User: My target is a bacterial putative zinc ribbon domain-containing protein, or possibly one domain of it.

Target sequence: MEERKFCQCCGMPLDKPADAGTEANGSPSADYCRYCYQKGAFTAPDATMDDIIAFNLKFNAENGHPFGPQEEAEKMMRSWFPTLKRWQKA

Starting minibinder: SEEDELKERALRIQLRVMIMYYKENKESLSKEELEELKERILKLLEKVENPEDFVKEAEEAFA

This is the structural model for those sequences.
């Protein structure tokens, strides 16, 4: 549990109780943030890892590339996001 | 505001991505690439609301 310091869907840090998503019974999720997981379900159940990456790349382009060039930002996400629980092959 | 929260979320996600990438790839990236990535991590730490949440991991990655 403590080793899951970030959302296993989008990578958002889970530093505060309010950052956690919720299980069906209302208890805090150990794995997912409130933006990705509510009441025991993913808020965007059909989203792919590519969709999450595209969202972050759009933000990068629109805000002056705070994460670096588009290709570098994508490369970093594609290296790490596959290690997240939601995107791992079963 | 909600827009500000979403911007903060994106910054914190990418800080995590960059720090992990640095840590996992420091043996394979060039010195120049590592210095550029470190500088970008440090710039993002200046922008997030609670940079102390990342300081320990960043220091471990840079060590």
């Amino acid at each position: 549990m403590e080793e899951r310091k970030f959302c296993q869907c989008c990578g958002m840090p889970l530093d505060k109780p309010a950052d956690a998503g919720t299980e069906a019974n209302g208890s805090p999720s150990a794995d997912y943030c409130r933006y990705c997981y509510q009441k025991g379900a993913f808020t965007a159940p059909d989203a792919t890892m590519d969709d999450i990456i595209a969202f972050n790349l759009k933000f990068n382009a629109e805000n002056g590339h705070p994460f670096g060039p588009q290709e570098e930002a994508e490369k970093m996400m594609r290296s790490w996001f596959p290690t997240l629980k939601r995107w791992q092959k079963a | 505001s909600e827009e500000d929260e979403l911007k903060e979320r994106a910054l914190r996600i990418q800080l995590r991505v960059m720090i992990m990438y640095y840590k996992e790839n420091k043996e394979s990236l060039s010195k120049e690439e590592l210095e550029e990535l470190k500088e970008r991590i440090l710039k993002l730490l200046e922008k997030v609301e609670n940079p102390e949440d990342f300081v320990k991991e960043a220091e471990e990655a840079f060590a």

What is the site like?

Model: It is largely hydrophobic. The first helix of the 63-residue binder lies across target Met12, Phe59, Phe67, Met76 and Trp80, while charged target residues such as Lys5, Asp15, Lys16 and Arg34 offer polar contacts. All structures and binding effects here are computed, not measured. Each design edits the parent sequence, meaning the best binder so far.

User: What does Arg16 to Met do?

Model: Binder Arg16 rests against target Phe6 and Trp80. The edit is predicted to strengthen binding, and it enters the parent sequence. Methionine keeps both contacts and adds target Pro13, so an uncharged chain probably suits this nonpolar patch better. Elsewhere, a salt bridge forms with target Lys5, while one to target Asp15 and a hydrogen bond to target Asn56 disappear.

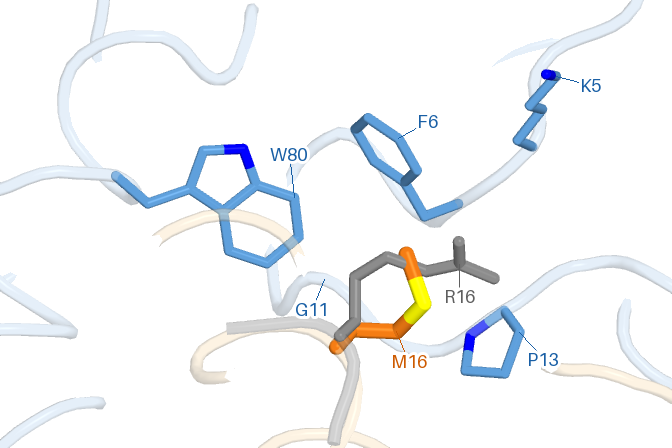
Arg16 to Met, with the old side chain gray, the new one orange, and target residues including Phe6, Pro13 and Trp80 blue. Each close-up shows one of several predicted models, with close polar atoms joined by dashes; a bond that most other predictions lack is treated as absent in the text.

User: How about Val17 to Phe, Leu37 to Phe and Glu60 to Tyr?

Model: Val17 nestles among target Met76, Met77, Trp80 and Phe81, Leu37 grazes target Met76, and Glu60 pairs with target Lys5. The combination is expected to hurt badly, so the parent sequence stays. Phe37 leans on target Met76, but Phe17 loses target Met77 and Phe81, and Tyr60 gives up the salt bridge. A ring may be too bulky for the valine's niche, although no edit is tested alone.

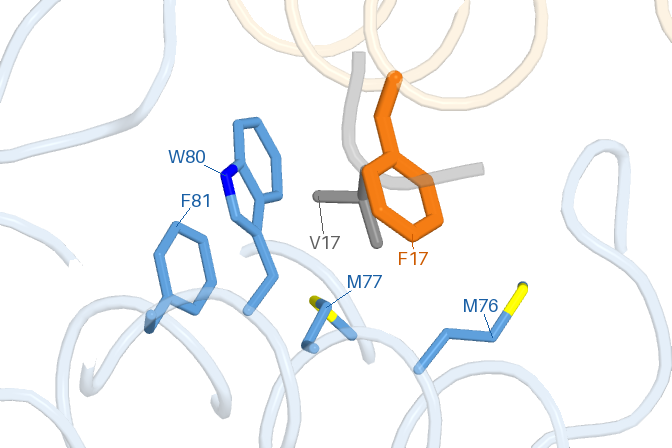
Val17 to Phe beside target Met76, Met77, Trp80 and Phe81.

User: And Glu5 to Thr with Arg12 to Gln?

Model: In this parent sequence, Glu5 has no stable partner and Arg12 touches target Pro13. Predicted binding is essentially unchanged, and the edits are dropped. Neither new residue holds a contact with the target, which suggests that the old side chains contribute little here.

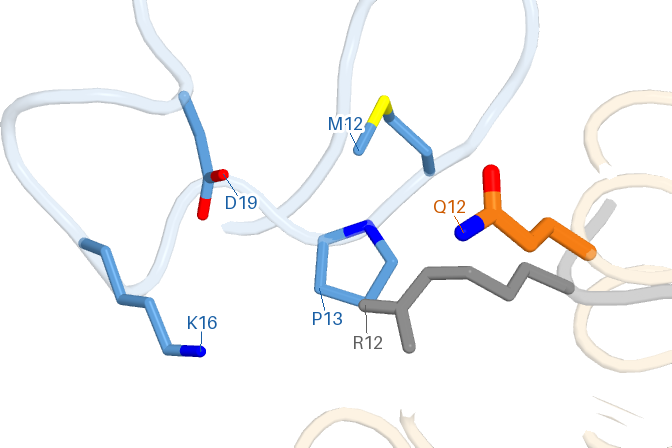
Arg12 to Gln near target Met12, Pro13, Lys16 and Asp19.

User: What happens with Tyr21 to Leu?

Model: Tyr21 lies against target Met76 and Ser79. This edit is predicted to weaken binding greatly and is not kept. The binder adopts a different pose, with Leu21 meeting target Cys36 instead. The broad aromatic ring probably helps seat the helix in a way that the smaller, branched leucine cannot.

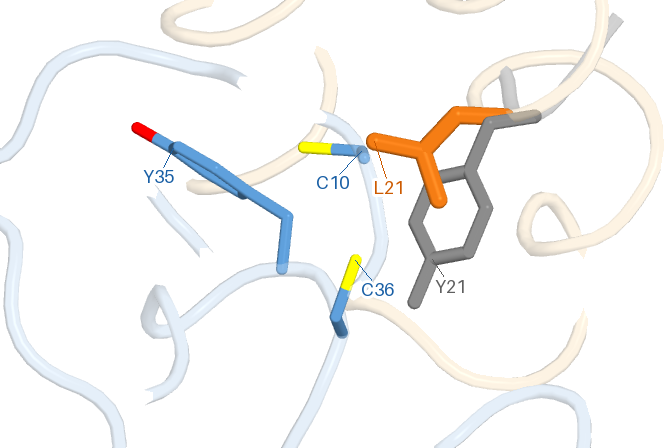
Tyr21 to Leu, with the old binder overlaid on the new pose, near target Cys10, Tyr35 and Cys36.

User: What about Met20 to Trp?

Model: Met20 contacts target Phe6 and Trp80. The edit is computed to be neutral, leaving the parent sequence in place. Trp20 still touches target Trp80 but trades target Phe6 for Ser79, so the extra bulk seems to move contacts around without improving them.

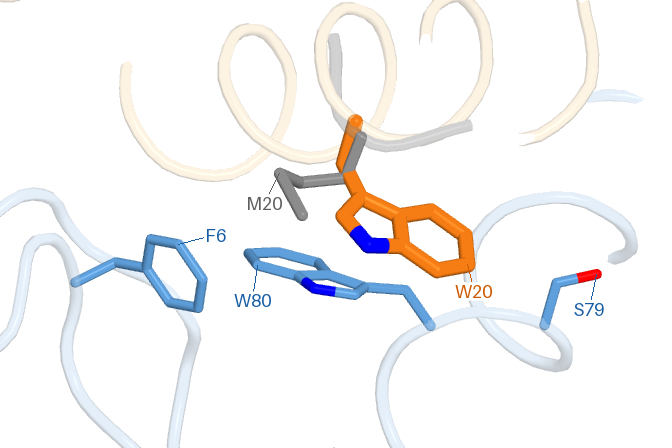
Met20 to Trp with target Phe6, Ser79 and Trp80.

User: Suppose a design combines Ile13 to Met, Met16 to Gln and Glu60 to Lys.

Model: Ile13 touches target Cys10 and Phe81, Met16 covers target Phe6, Pro13 and Trp80, and Glu60 bridges to target Lys5. The set is expected neither to help nor to hurt, and is left behind. Met13 retains only target Cys10, Gln16 keeps the patch and adds target Gly11, and Lys60 puts a positive charge beside target Lys5. Gains and losses may cancel, or each may be small.

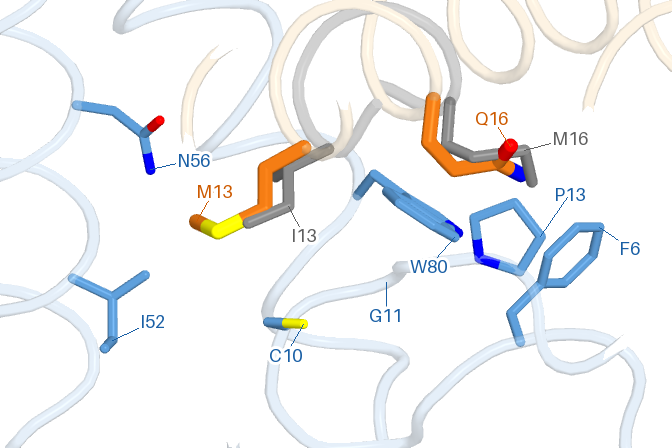
Met16 to Gln and Ile13 to Met among target Phe6, Cys10, Gly11, Pro13 and Trp80.

User: How does Ala10 to His with Tyr21 to Trp fare?

Model: Ala10 sits on target Phe59, and Tyr21 on target Met76 and Ser79. The design is predicted to bind about as well as the parent sequence, which stays. His10 adds target Phe55 and a hydrogen bond to target Asn56, while Trp21 keeps the tyrosine's partners and reaches target Lys75. Another aromatic ring apparently serves at position 21, but more contacts do not guarantee a gain.

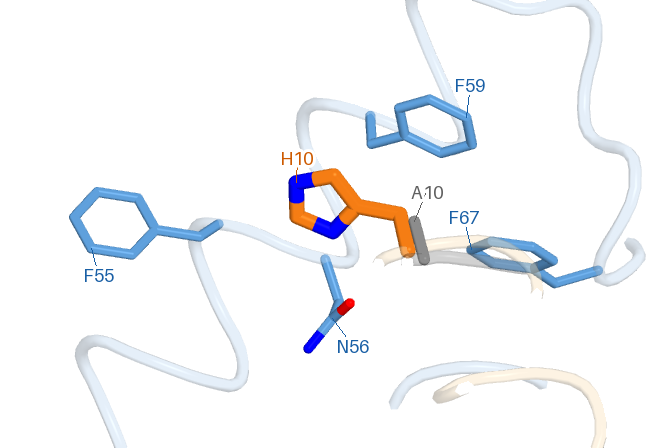
Ala10 to His beside target Phe55, Asn56, Phe59 and Phe67.

User: What of Gln14 to Ala with Glu36 to Lys?

Model: Gln14 presses against target Phe67 and Met77, while Glu36 has no lasting target contact. This pair is computed to be strongly favorable, and both edits join the parent sequence. Ala14 still touches target Phe67, which now meets binder Val17 and Met18 in place of binder Leu11, Arg40 and Leu44. Removing a larger polar side chain may let the helix settle against that ring. Lys36 makes no steady contact, but the charge reversal could also contribute.

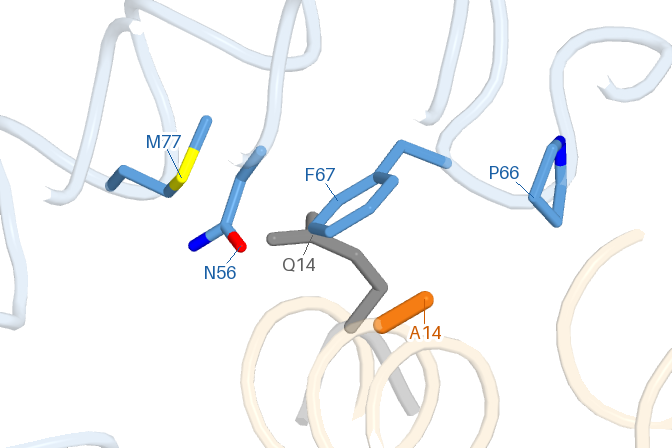
Gln14 to Ala near target Asn56, Pro66, Phe67 and Met77.

User: And Met20 to Gln, Glu24 to Met and Asn50 to Asp?

Model: Met20 lies on target Phe6 and Trp80, Glu24 only brushes that tryptophan, and Asn50, in a binder loop, hardly reaches target Lys16. Together the edits are expected to help, and all three are carried forward. Gln20 keeps both aromatic partners, Met24 settles onto target Trp80, and Asp50 forms a salt bridge with target Lys16. The nonpolar contact and the charge pair are both plausible causes, and their shares cannot be separated.

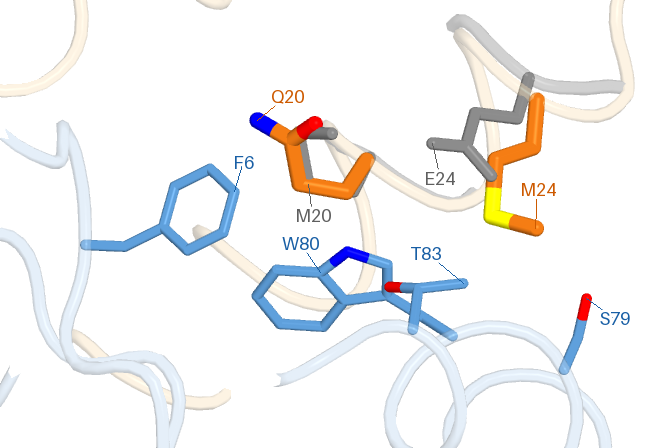
Met20 to Gln and Glu24 to Met with target Phe6, Ser79, Trp80 and Thr83.

User: What do Ile13 to Val, Asp53 to Tyr and Val55 to Ile do together?

Model: Ile13 now touches target Cys10 and Met12. Asp53 pairs with target Lys16 while lying against the like-charged target Asp15, and Val55 has no regular target partner. The design is computed to be unfavorable and is set aside. Val13 loses target Cys10, and Ile55 remains out of contact. Tyr53 meets target Pro13 and Asp15 and hydrogen-bonds to the backbone of target Lys5, but the lost salt bridge may matter more.

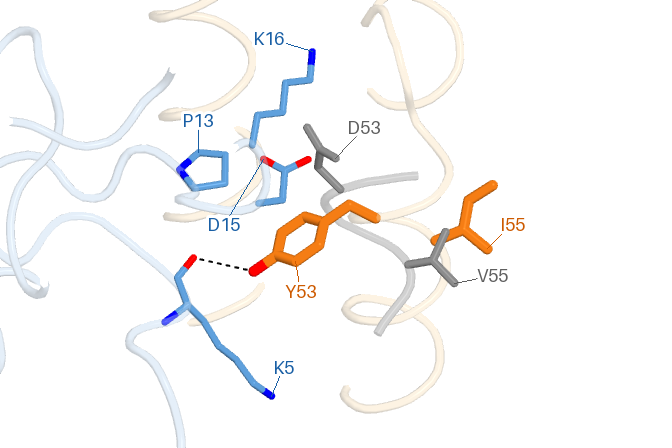
Asp53 to Tyr and Val55 to Ile, shown with target Lys5, Pro13, Asp15 and Lys16.

User: What about Ile13 to Val alone?

Model: Ile13 again starts against target Cys10 and Met12. No real change in binding is predicted, so isoleucine stays. Valine holds both contacts this time, suggesting that a slightly smaller branched side chain is enough.

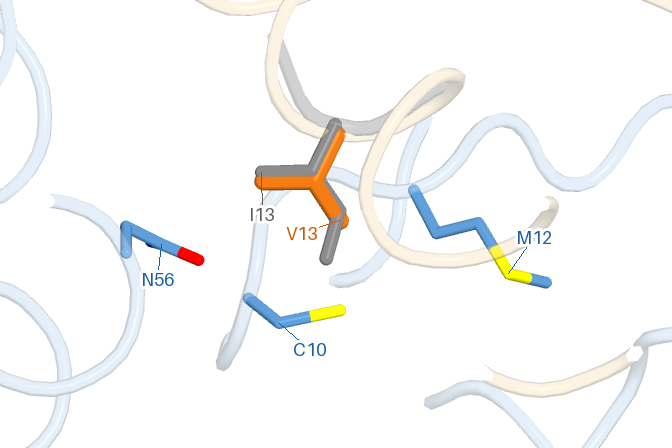
Ile13 to Val beside target Cys10, Met12 and Asn56.

User: How about Ala10 to Ser with Leu11 to Tyr?

Model: Both old residues touch target Phe59, and Leu11 also reaches target Pro66. The computed effect is neutral, and neither edit is adopted. Ser10 and Tyr11 keep the same partners, so this surface seems to accept a ring in place of leucine.

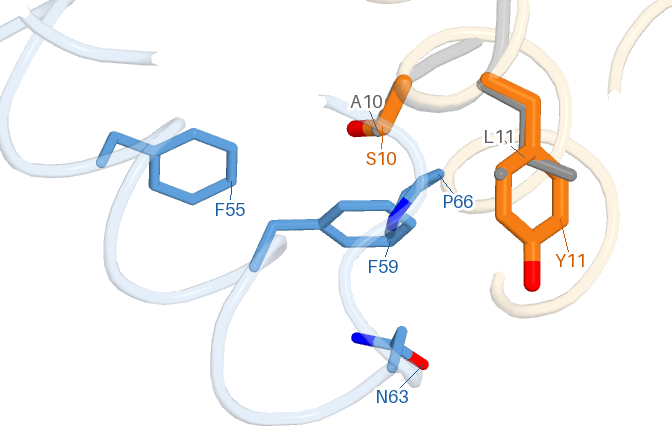
Leu11 to Tyr and Ala10 to Ser near target Phe55, Phe59, Asn63 and Pro66.

User: And Asp53 to Tyr alone?

Model: Asp53 sits beside target Asp15 and bridges to target Lys16. Replacing it is predicted to weaken binding, so aspartate remains. Tyr53 again touches target Pro13 and Asp15 and bonds to the target Lys5 backbone, while binder Arg12 pairs with target Asp15. These gains apparently fail to repay the lost pairing with target Lys16. This edit could by itself account for the setback in the earlier design containing it.

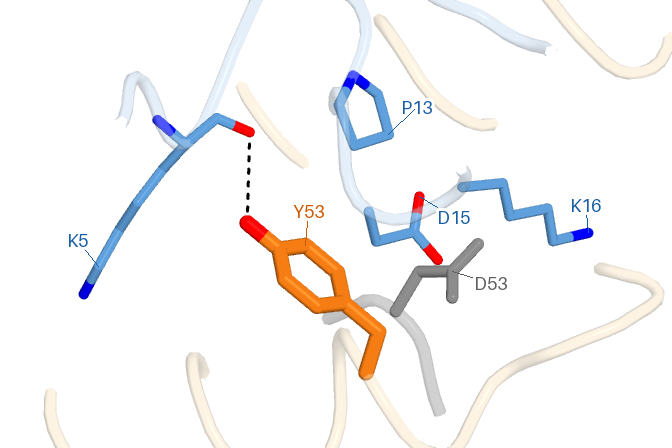
Asp53 to Tyr with target Lys5, Pro13, Asp15 and Lys16.

User: What comes of Leu6 to Met, Arg9 to Tyr and Val17 to Thr?

Model: Leu6 and Arg9 both touch target Tyr35, and Arg9 also meets target Met12. Val17 is surrounded by target Phe67, Met76, Met77, Trp80 and Phe81. Binding is expected to stay about level, and the parent sequence stands. Met6 and Tyr9 preserve the old contacts, with Tyr9 adding target Cys10, while Thr17 loses only target Phe81. Threonine is shaped much like valine, so size may matter more than strict hydrophobicity here.

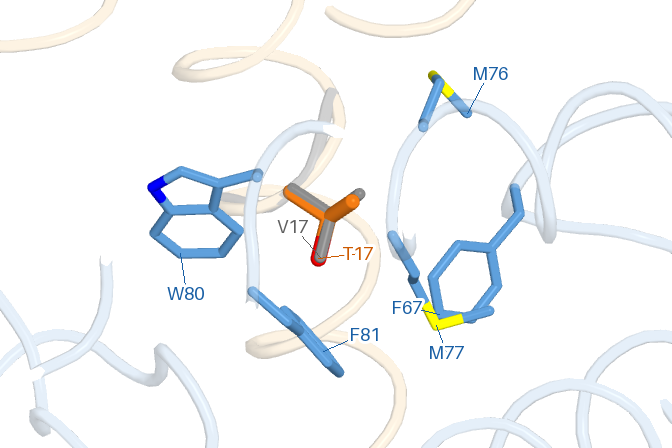
Val17 to Thr among target Phe67, Met76, Met77, Trp80 and Phe81.

User: What about Leu11 to Asn with Ile13 to Met?

Model: Leu11 covers target Phe59 and Pro66, and Ile13 rests on target Cys10 and Met12. The pair is expected to hurt and is discarded. Asn11 merely skims target Pro66, Met13 extends to target Asn56 and Phe67, and binder Glu5 loses target Arg34 and Tyr35. Since Met13 also appears in a neutral design, the short, polar asparagine is the likelier cause, though it is not isolated.

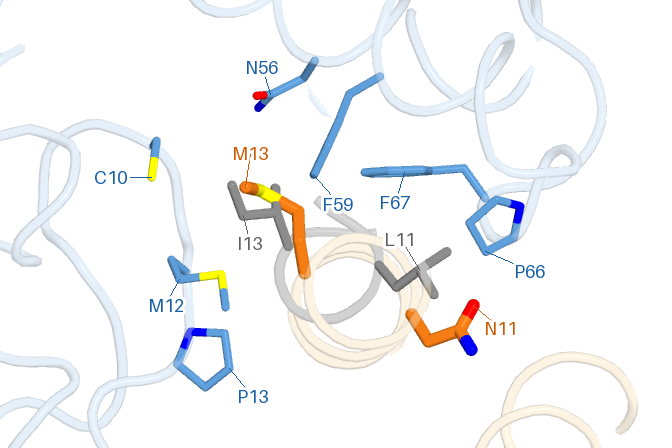
Ile13 to Met and Leu11 to Asn near target Cys10, Met12, Asn56, Phe59, Pro66 and Phe67.

User: How does Ala10 to Val with Tyr21 to Phe compare?

Model: Ala10 contacts target Phe59, and Tyr21 contacts target Met76 and Ser79. The edits are computed to make little difference and are not retained. Val10 adds target Phe67, and Phe21 keeps both of the tyrosine's partners, which suggests that the ring matters more than its hydroxyl.

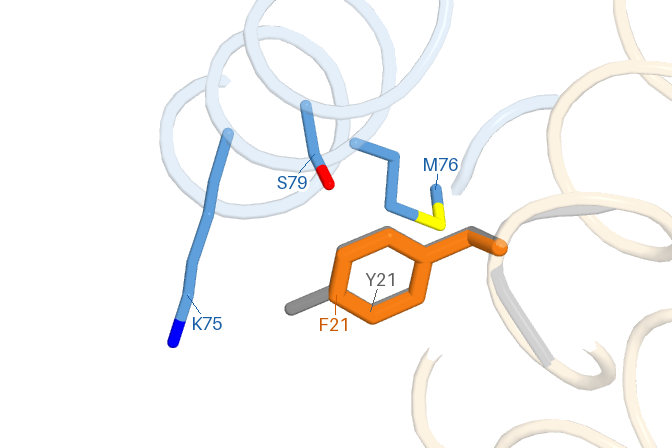
Tyr21 to Phe beside target Lys75, Met76 and Ser79.

User: Which design is best overall?

Model: It carries Gln14 to Ala, Arg16 to Met, Met20 to Gln, Glu24 to Met, Glu36 to Lys and Asn50 to Asp. It is predicted to bind far better than the start, with a confidently modelled interface.

Final sequence: SEEDELKERALRIALMVMIQYYKMNKESLSKEELEKLKERILKLLEKVEDPEDFVKEAEEAFA

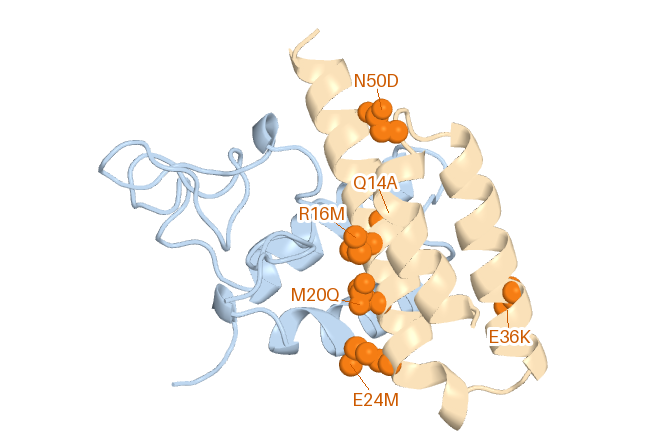
The final complex, with the target pale blue, the binder pale orange and side chains that differ from the start as orange spheres.

User: So what does this target want from a binder?

Model: The predictions favor a helix with a mostly nonpolar, closely fitting face. At its center they favor a small residue at binder position 14 against target Phe67, a valine-sized one at 17 among target Met76, Met77 and Trp80, and an aromatic ring at 21 over target Met76 and Ser79. Around these go uncharged side chains at 16, 20 and 24 near target Trp80, a sizeable hydrophobic one at 11 on target Phe59 and Pro66, and aspartates at 50 and 53 facing target Lys16. Positions 10 and 13 appear more permissive.

Single edits support the preferences at 16, 21 and 53, while the others rest mainly on combined edits. The predictions argue against arginine at 16, leucine at 21 and tyrosine at 53 and, less certainly, against a bulky ring at 17 or a short polar residue at 11.